Side-chain replacements in a nanobody directed at a Phyllobacteriaceae plasmid stabilization protein

The site on this plasmid stabilization protein posed a mixed chemical problem: greasy side chains on its helices and strands lay close to arginine, lysine and other polar groups. A binder had to cover the former while accommodating the latter. All structures and binding effects described here were calculated, and none was measured.

Target sequence: MLVVTPRAARDLDDIHSYIAHDDPSAANDVMRRLVKALKMIAERPAIGRQGATGARRHEWSVPGLPYLIPYRVEAERVIILRVFHTARLRPLDWS

Starting nanobody (VHH): QVQLQESGGGLVQPGGSLRLSCAASGDVFSLYNVGWYRQSPGKQRELVATIYNGGFIIHVYSVKGRFTISRENAKNAWYLQMNSLKPEDTGVYYCHAISNSGRPSWGQGTQVTVSS

The two are predicted to dock like this:
Amino acid sequence: MLVVTPRAARDLDDIHSYIAHDDPSAANDVMRRLVKALKMIAERPAIGRQGATGARRHEWSVPGLPYLIPYRVEAERVIILRVFHTARLRPLDWS
Amino acid sequence: QVQLQESGGGLVQPGGSLRLSCAASGDVFSLYNVGWYRQSPGKQRELVATIYNGGFIIHVYSVKGRFTISRENAKNAWYLQMNSLKPEDTGVYYCHAISNSGRPSWGQGTQVTVSS
Repeated sequence: MLVVTPRAARDLDDIHSYIAHDDPSAANDVMRRLVKALKMIAERPAIGRQGATGARRHEWSVPGLPYLIPYRVEAERVIILRVFHTARLRPLDWS
Repeated sequence: QVQLQESGGGLVQPGGSLRLSCAASGDVFSLYNVGWYRQSPGKQRELVATIYNGGFIIHVYSVKGRFTISRENAKNAWYLQMNSLKPEDTGVYYCHAISNSGRPSWGQGTQVTVSS
């Protein structure tokens, strides 16, 4: 099961609104591709690069877009932590 | 443009259930996603669940397993089934849609109160 954190939900809304302000068609295309990436992570959680030692944290770089999706894998679910634009400074902690 | 109208809110005891409805009118065939947001007193409006065109569903962590979003295409309606309600679920629930052109639409909101 796929769930998102409140921060990741806000990231998705901000991405859509930011792009849609100038180009609604491009915003919808970006969101469609992000949703496709989320579906891939939900179906195959092992596809993302594993993060720091001792944590069950993974990262998926969205092909063809400047976005990184850090997530956590738990027994019954995948938790999306962020949808992060790769041109920004990467935080030490995705929470 | 799409107009959204919520219904089904009310007062319920902890552990109870409610079903919210969102009826859409206007250019309903151009919708990309439809979802539910809520705003608790003193807090920002937050996503609860959304369903994308094609049926992909996202829930926020705090409602996982308790709330279910669904769509009835014949009626241009979306539903939020809320089970095992807790006092922290209290707030105004808004239907929200984004069109294929990126234009957002908001309903007026329906109050949900969970209190012992």

Numbering is sequential along each chain and follows no antibody scheme. In the starting model, the binder's CDR2 and adjoining framework met the target's N-terminal strand and the helix bearing V35. CDR1 lay against target R32, and CDR3 reached target H16 and N28. Every replacement was made in the binder and judged against the best design so far, called the working design.

(1) N53D, in CDR2, gave a much higher predicted affinity and became the working design. Neither side chain held a steady target contact. Elsewhere, binder I58 gained contact with target L2, while binder H59 met target M1 and formed a backbone hydrogen bond with L2. The new negative charge may have complemented the nearby target R32, although the contacts at position 53 did not themselves explain the gain.

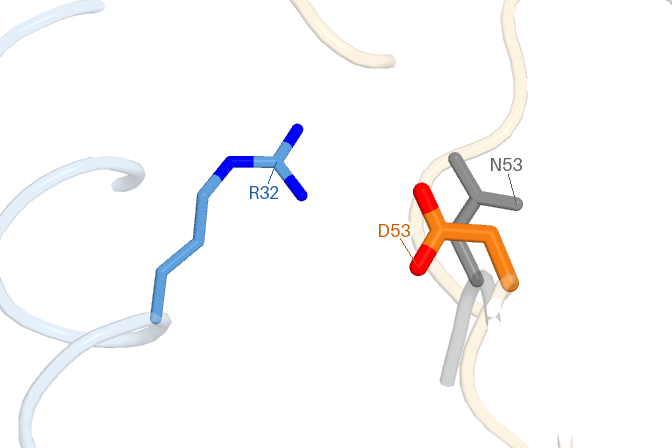
N53D near target R32, with the old side chain in gray, the new one in orange and target residues in blue. The close-ups each come from a single predicted structure, whose polar contacts are dashed; the text follows the consensus of the predictions, so the two can differ.

(2) Y52P, F56W and I58L were combined in CDR2. Predicted affinity was far lower, and they were discarded. Binder Y52 had rested on target V35, F56 on target L2, V35, L38 and K39, and I58 on target L2 and V4. The variant could not be placed reliably on the target. Proline may have distorted the loop, or tryptophan may have crowded the hydrophobic patch, but the effects were not separable.

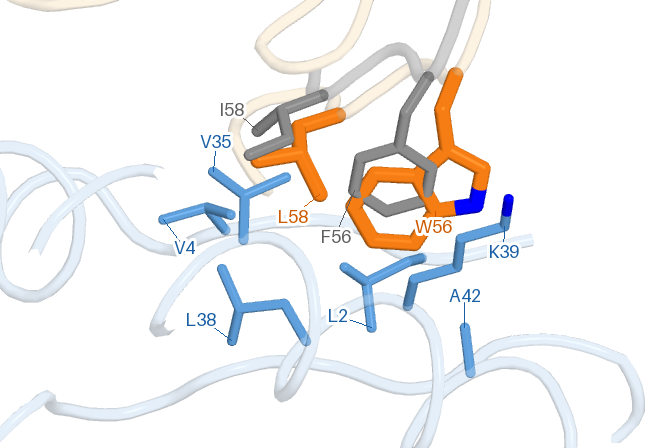
F56W and I58L with target L2, V4, V35, L38, K39 and A42.

(3) With Y32S, in CDR1, predicted affinity was lower, and tyrosine was retained. Its ring had lain against target R32, whereas serine made no lasting contact. Binder N100 also lost a hydrogen bond to R32, and binder H59 lost its contacts with target M1 and L2. Serine was probably too small to cover this part of the helix.

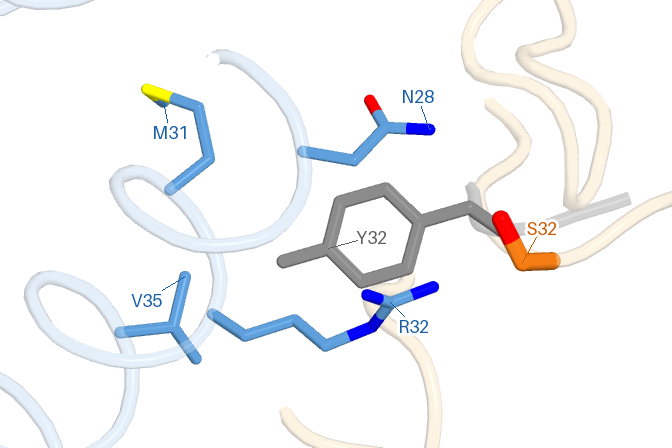
Y32S beside target N28, M31, R32 and V35.

(4) Y32F raised predicted affinity and entered the working design. Phenylalanine kept the contact with target R32 and added target N28 and M31, although binder I58 and H59 lost their contacts with target L2. Removing the hydroxyl apparently let the ring settle more fully against the methionine and the aliphatic part of the arginine.

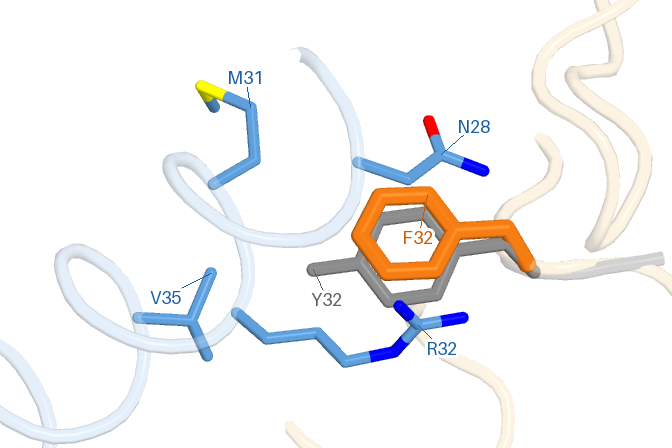
Y32F beside target N28, M31, R32 and V35.

(5) S101T, in CDR3, left predicted affinity about the same and was not adopted. Serine and threonine both only grazed target P24, S25 and N28, so the added methyl group seemed to find little to bury itself against.

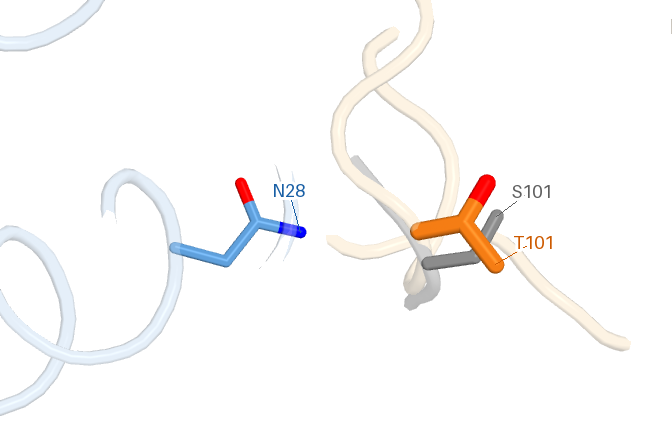
S101T near target N28.

(6) The CDR2 replacement Y52E produced a much lower predicted affinity and was dropped. Glutamate formed a salt bridge with target K39 but gave up the tyrosine's contact with target V35. An ion pair at the protein surface, where water competes for both charges, probably could not repay the loss of a ring covering a hydrophobic side chain.

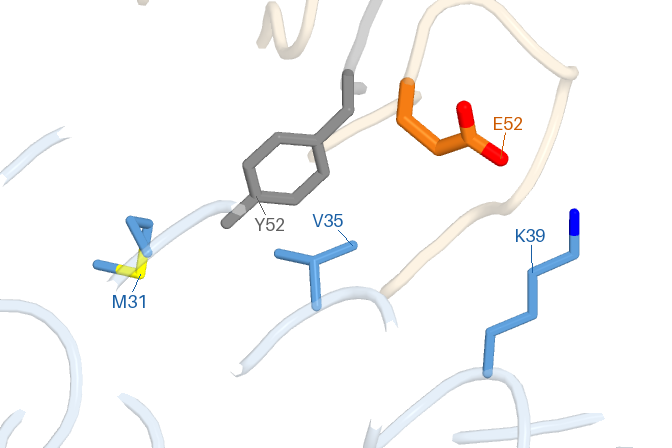
Y52E with target M31, V35 and K39.

(7) For Y52F, predicted affinity was essentially unchanged, and tyrosine stayed. Either ring rested on target V35. Together with the glutamate result, this suggested that the ring supplied the useful contact and the hydroxyl contributed little.

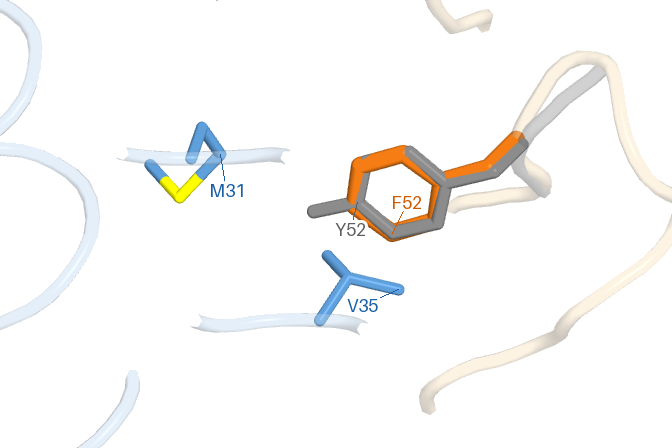
Y52F with target M31 and V35.

(8) F56R, in CDR2, lowered predicted affinity sharply and was not kept. Phenylalanine had occupied the patch formed by target L2, V35, L38 and K39, and with arginine the modelled binding mode was too uncertain to assign contacts. A positive charge was probably ill suited to a greasy surface bordered by lysine.

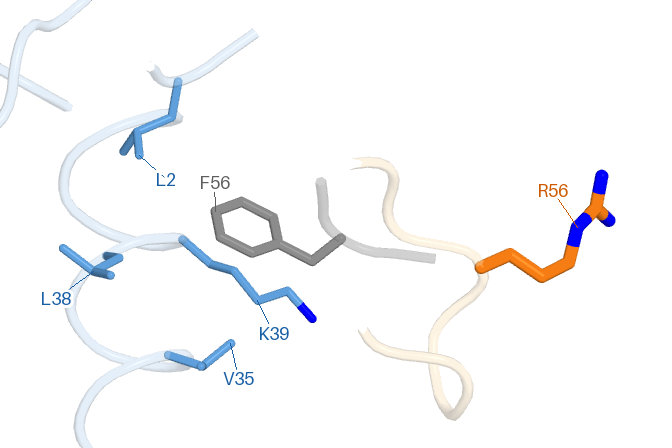
F56R with target L2, V35, L38 and K39, the variant laid onto the earlier design's pose.

(9) I58L, now alone, made no appreciable difference to predicted affinity, so isoleucine remained. Leucine preserved the contact with target V4 and also reached target L38. This CDR2 position appeared to accept either aliphatic shape, which made Y52P or F56W the likelier source of the loss in design 2.

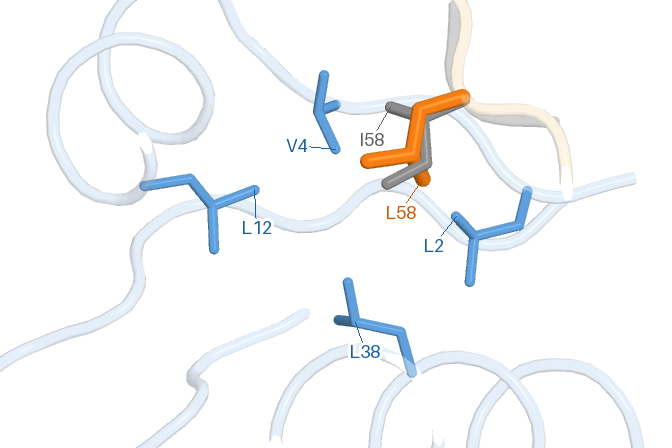
I58L among target L2, V4, L12 and L38.

(10) I57E in CDR2, together with S99L and P104H in CDR3, gave lower predicted affinity, and the working design stood. Position 57 still only brushed target L2, and position 99 kept its backbone hydrogen bond to target N28. Where proline had made no steady contact, H104 lay against target H16 and hydrogen bonded to it. These contacts did not account for the decline. An exposed leucine or the loss of proline's rigidity might have contributed, but neither was tested alone.

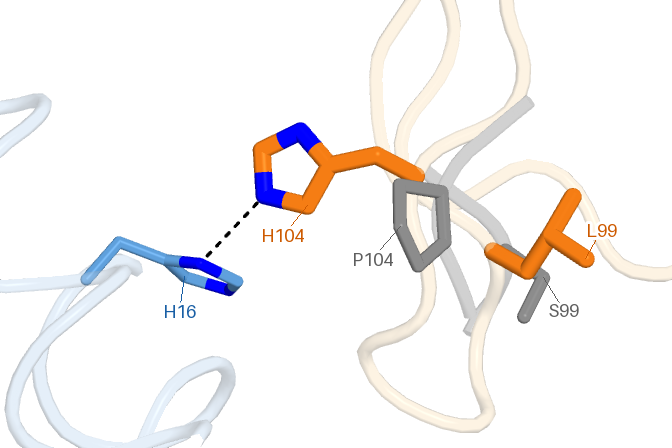
S99L and P104H near target H16.

(11) F32D, Y52T and S101H, one in each CDR, resulted in far lower predicted affinity and were set aside. D32 formed a salt bridge with target R32 but lacked the ring's contacts with target N28 and M31. T52 scarcely reached target V35, and H101 only skimmed target S25.

The rest of the interface shifted too. Binder F56 exchanged target V35 for A42, and binder I58 gained target L2 and V35, while binder Y61 and I98 lost target I79 and H16, respectively. Removing both aromatic rings plausibly outweighed the new ion pair, though no single replacement could be blamed.

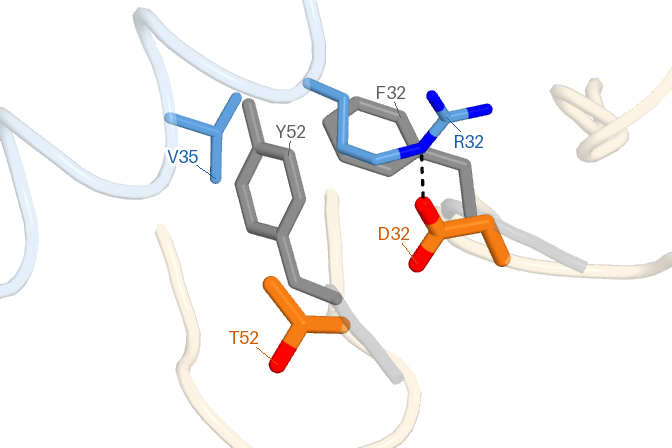
F32D and Y52T with target R32 and V35, the old binder laid onto the new pose.

(12) After F32W, predicted affinity was lower, and phenylalanine was kept. Tryptophan still touched target M31 and R32 but traded target N28 for V35, while binder I58 regained target L2. The larger ring seemed to fit this stretch of helix less well. With the serine and tyrosine results, this pointed to a preference for a nonpolar ring of moderate size.

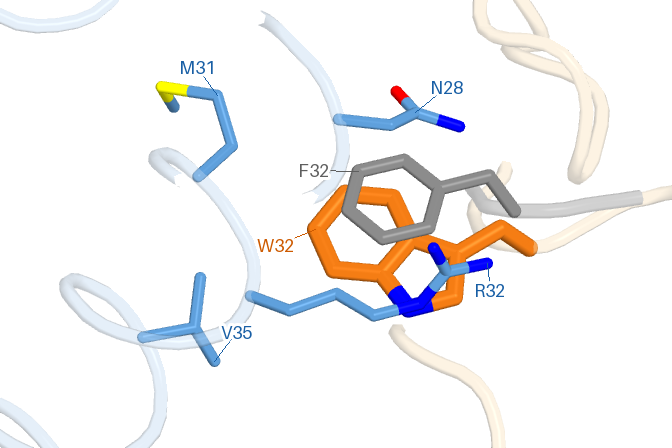
F32W beside target N28, M31, R32 and V35.

(13) G54S and I57E in CDR2, with R103Y in CDR3, yielded higher predicted affinity, and all were carried into the working design. Position 54 remained without steady contact. E57 formed a backbone hydrogen bond with target L2, which isoleucine had only brushed, and Y103 lay against target P24, where arginine had held no contact.

Aromatic rings often stack well on proline, so this contact and the added strand pairing were both plausible contributors. Credit could not be divided, and I57E had not produced that hydrogen bond in design 10.

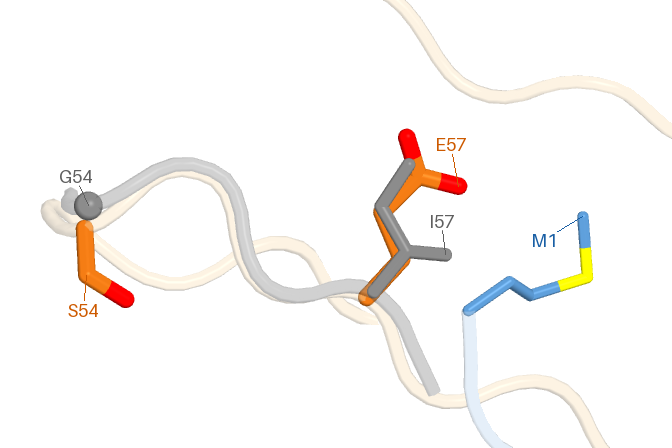
I57E and G54S near target M1.

(14) Predicted affinity held about level with S99Q, in CDR3, which was not taken forward. The hydrogen bond to target N28 came from the binder's backbone and persisted with glutamine, as it had with leucine, so it apparently depended little on the side chain.

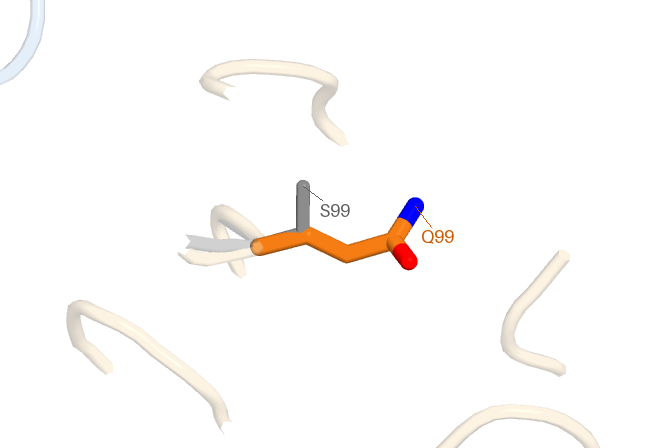
S99Q, with no target residue close enough to be drawn.

(15) I98V, in CDR3, gave a similar predicted affinity, and isoleucine stayed in place. Isoleucine had rested against target H16, whereas the shorter valine made only glancing contact with H16 and target N28. Close packing here seemed to add little.

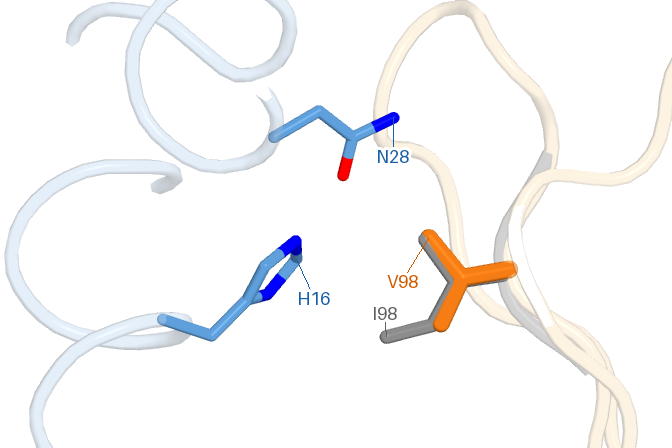
I98V near target H16 and N28.

(16) The CDR3 replacements I98T, S101D and G102N led to much lower predicted affinity and were not retained. T98 still met target H16. D101 lost the backbone hydrogen bond that serine now made with target S25, and only grazed target P24 and N28. Glycine 102 had lightly touched target H16, A20, P24 and N28, whereas asparagine pressed against H16, P24 and N28 and hydrogen bonded to H16.

Binder Y103, however, lost its contact with target P24. A side chain in place of glycine may have displaced the loop, but the other replacements could equally have contributed.

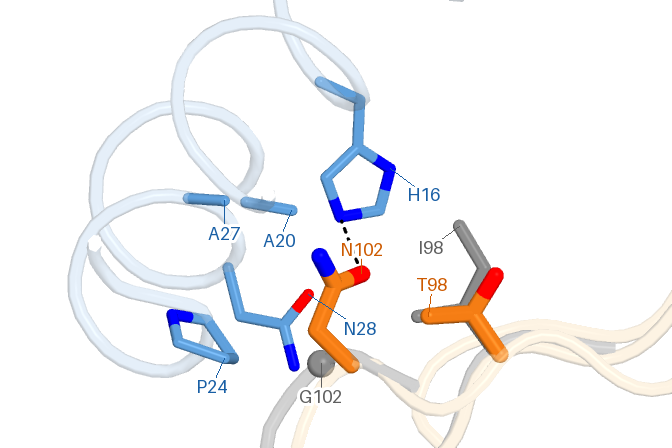
G102N and I98T with target H16, A20, P24, A27 and N28.

The best design overall was design 13, which carried Y32F, N53D, G54S, I57E and R103Y. Its predicted affinity was far higher than that of the starting nanobody. Its interface was modelled with confidence and included a salt bridge between binder D53 and target R32.

Final sequence: QVQLQESGGGLVQPGGSLRLSCAASGDVFSLFNVGWYRQSPGKQRELVATIYDSGFEIHVYSVKGRFTISRENAKNAWYLQMNSLKPEDTGVYYCHAISNSGYPSWGQGTQVTVSS

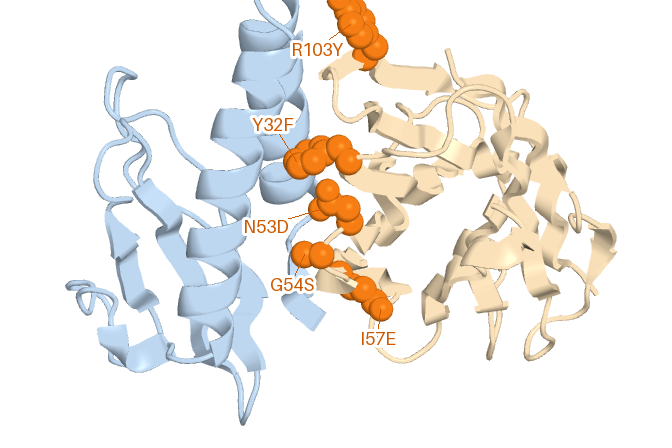
The whole final complex, with the target in pale blue, the binder in pale orange and the side chains that differ from the start as orange spheres.

For this target, the predictions favored aromatic cover of the helix running from N28 to K39. In the binder, that meant phenylalanine at 32 against target N28, M31 and R32, tyrosine or phenylalanine at 52 over target V35, and phenylalanine at 56 among target L2, V35, L38 and K39. Aspartate suited position 53, near target R32, and isoleucine or leucine suited 58, against target V4.

The favored model also paired the backbone of binder E57, H59 and Y61 with target L2 and V4. In CDR3, it placed backbone hydrogen bonds to target S25 and N28 and set Y103 against target P24, although that tyrosine was never assessed alone. Framework Y37 and L47 met target D13 and A9 but were not varied. Conservative replacements at binder 98, 99 and 101 changed little.

The predictions argued against serine or tryptophan at binder 32, glutamate at 52 and arginine at 56, and gave no support to trading an aromatic contact for a salt bridge. They also counselled caution with combined CDR3 replacements that removed G102 or P104, even when a new hydrogen bond appeared.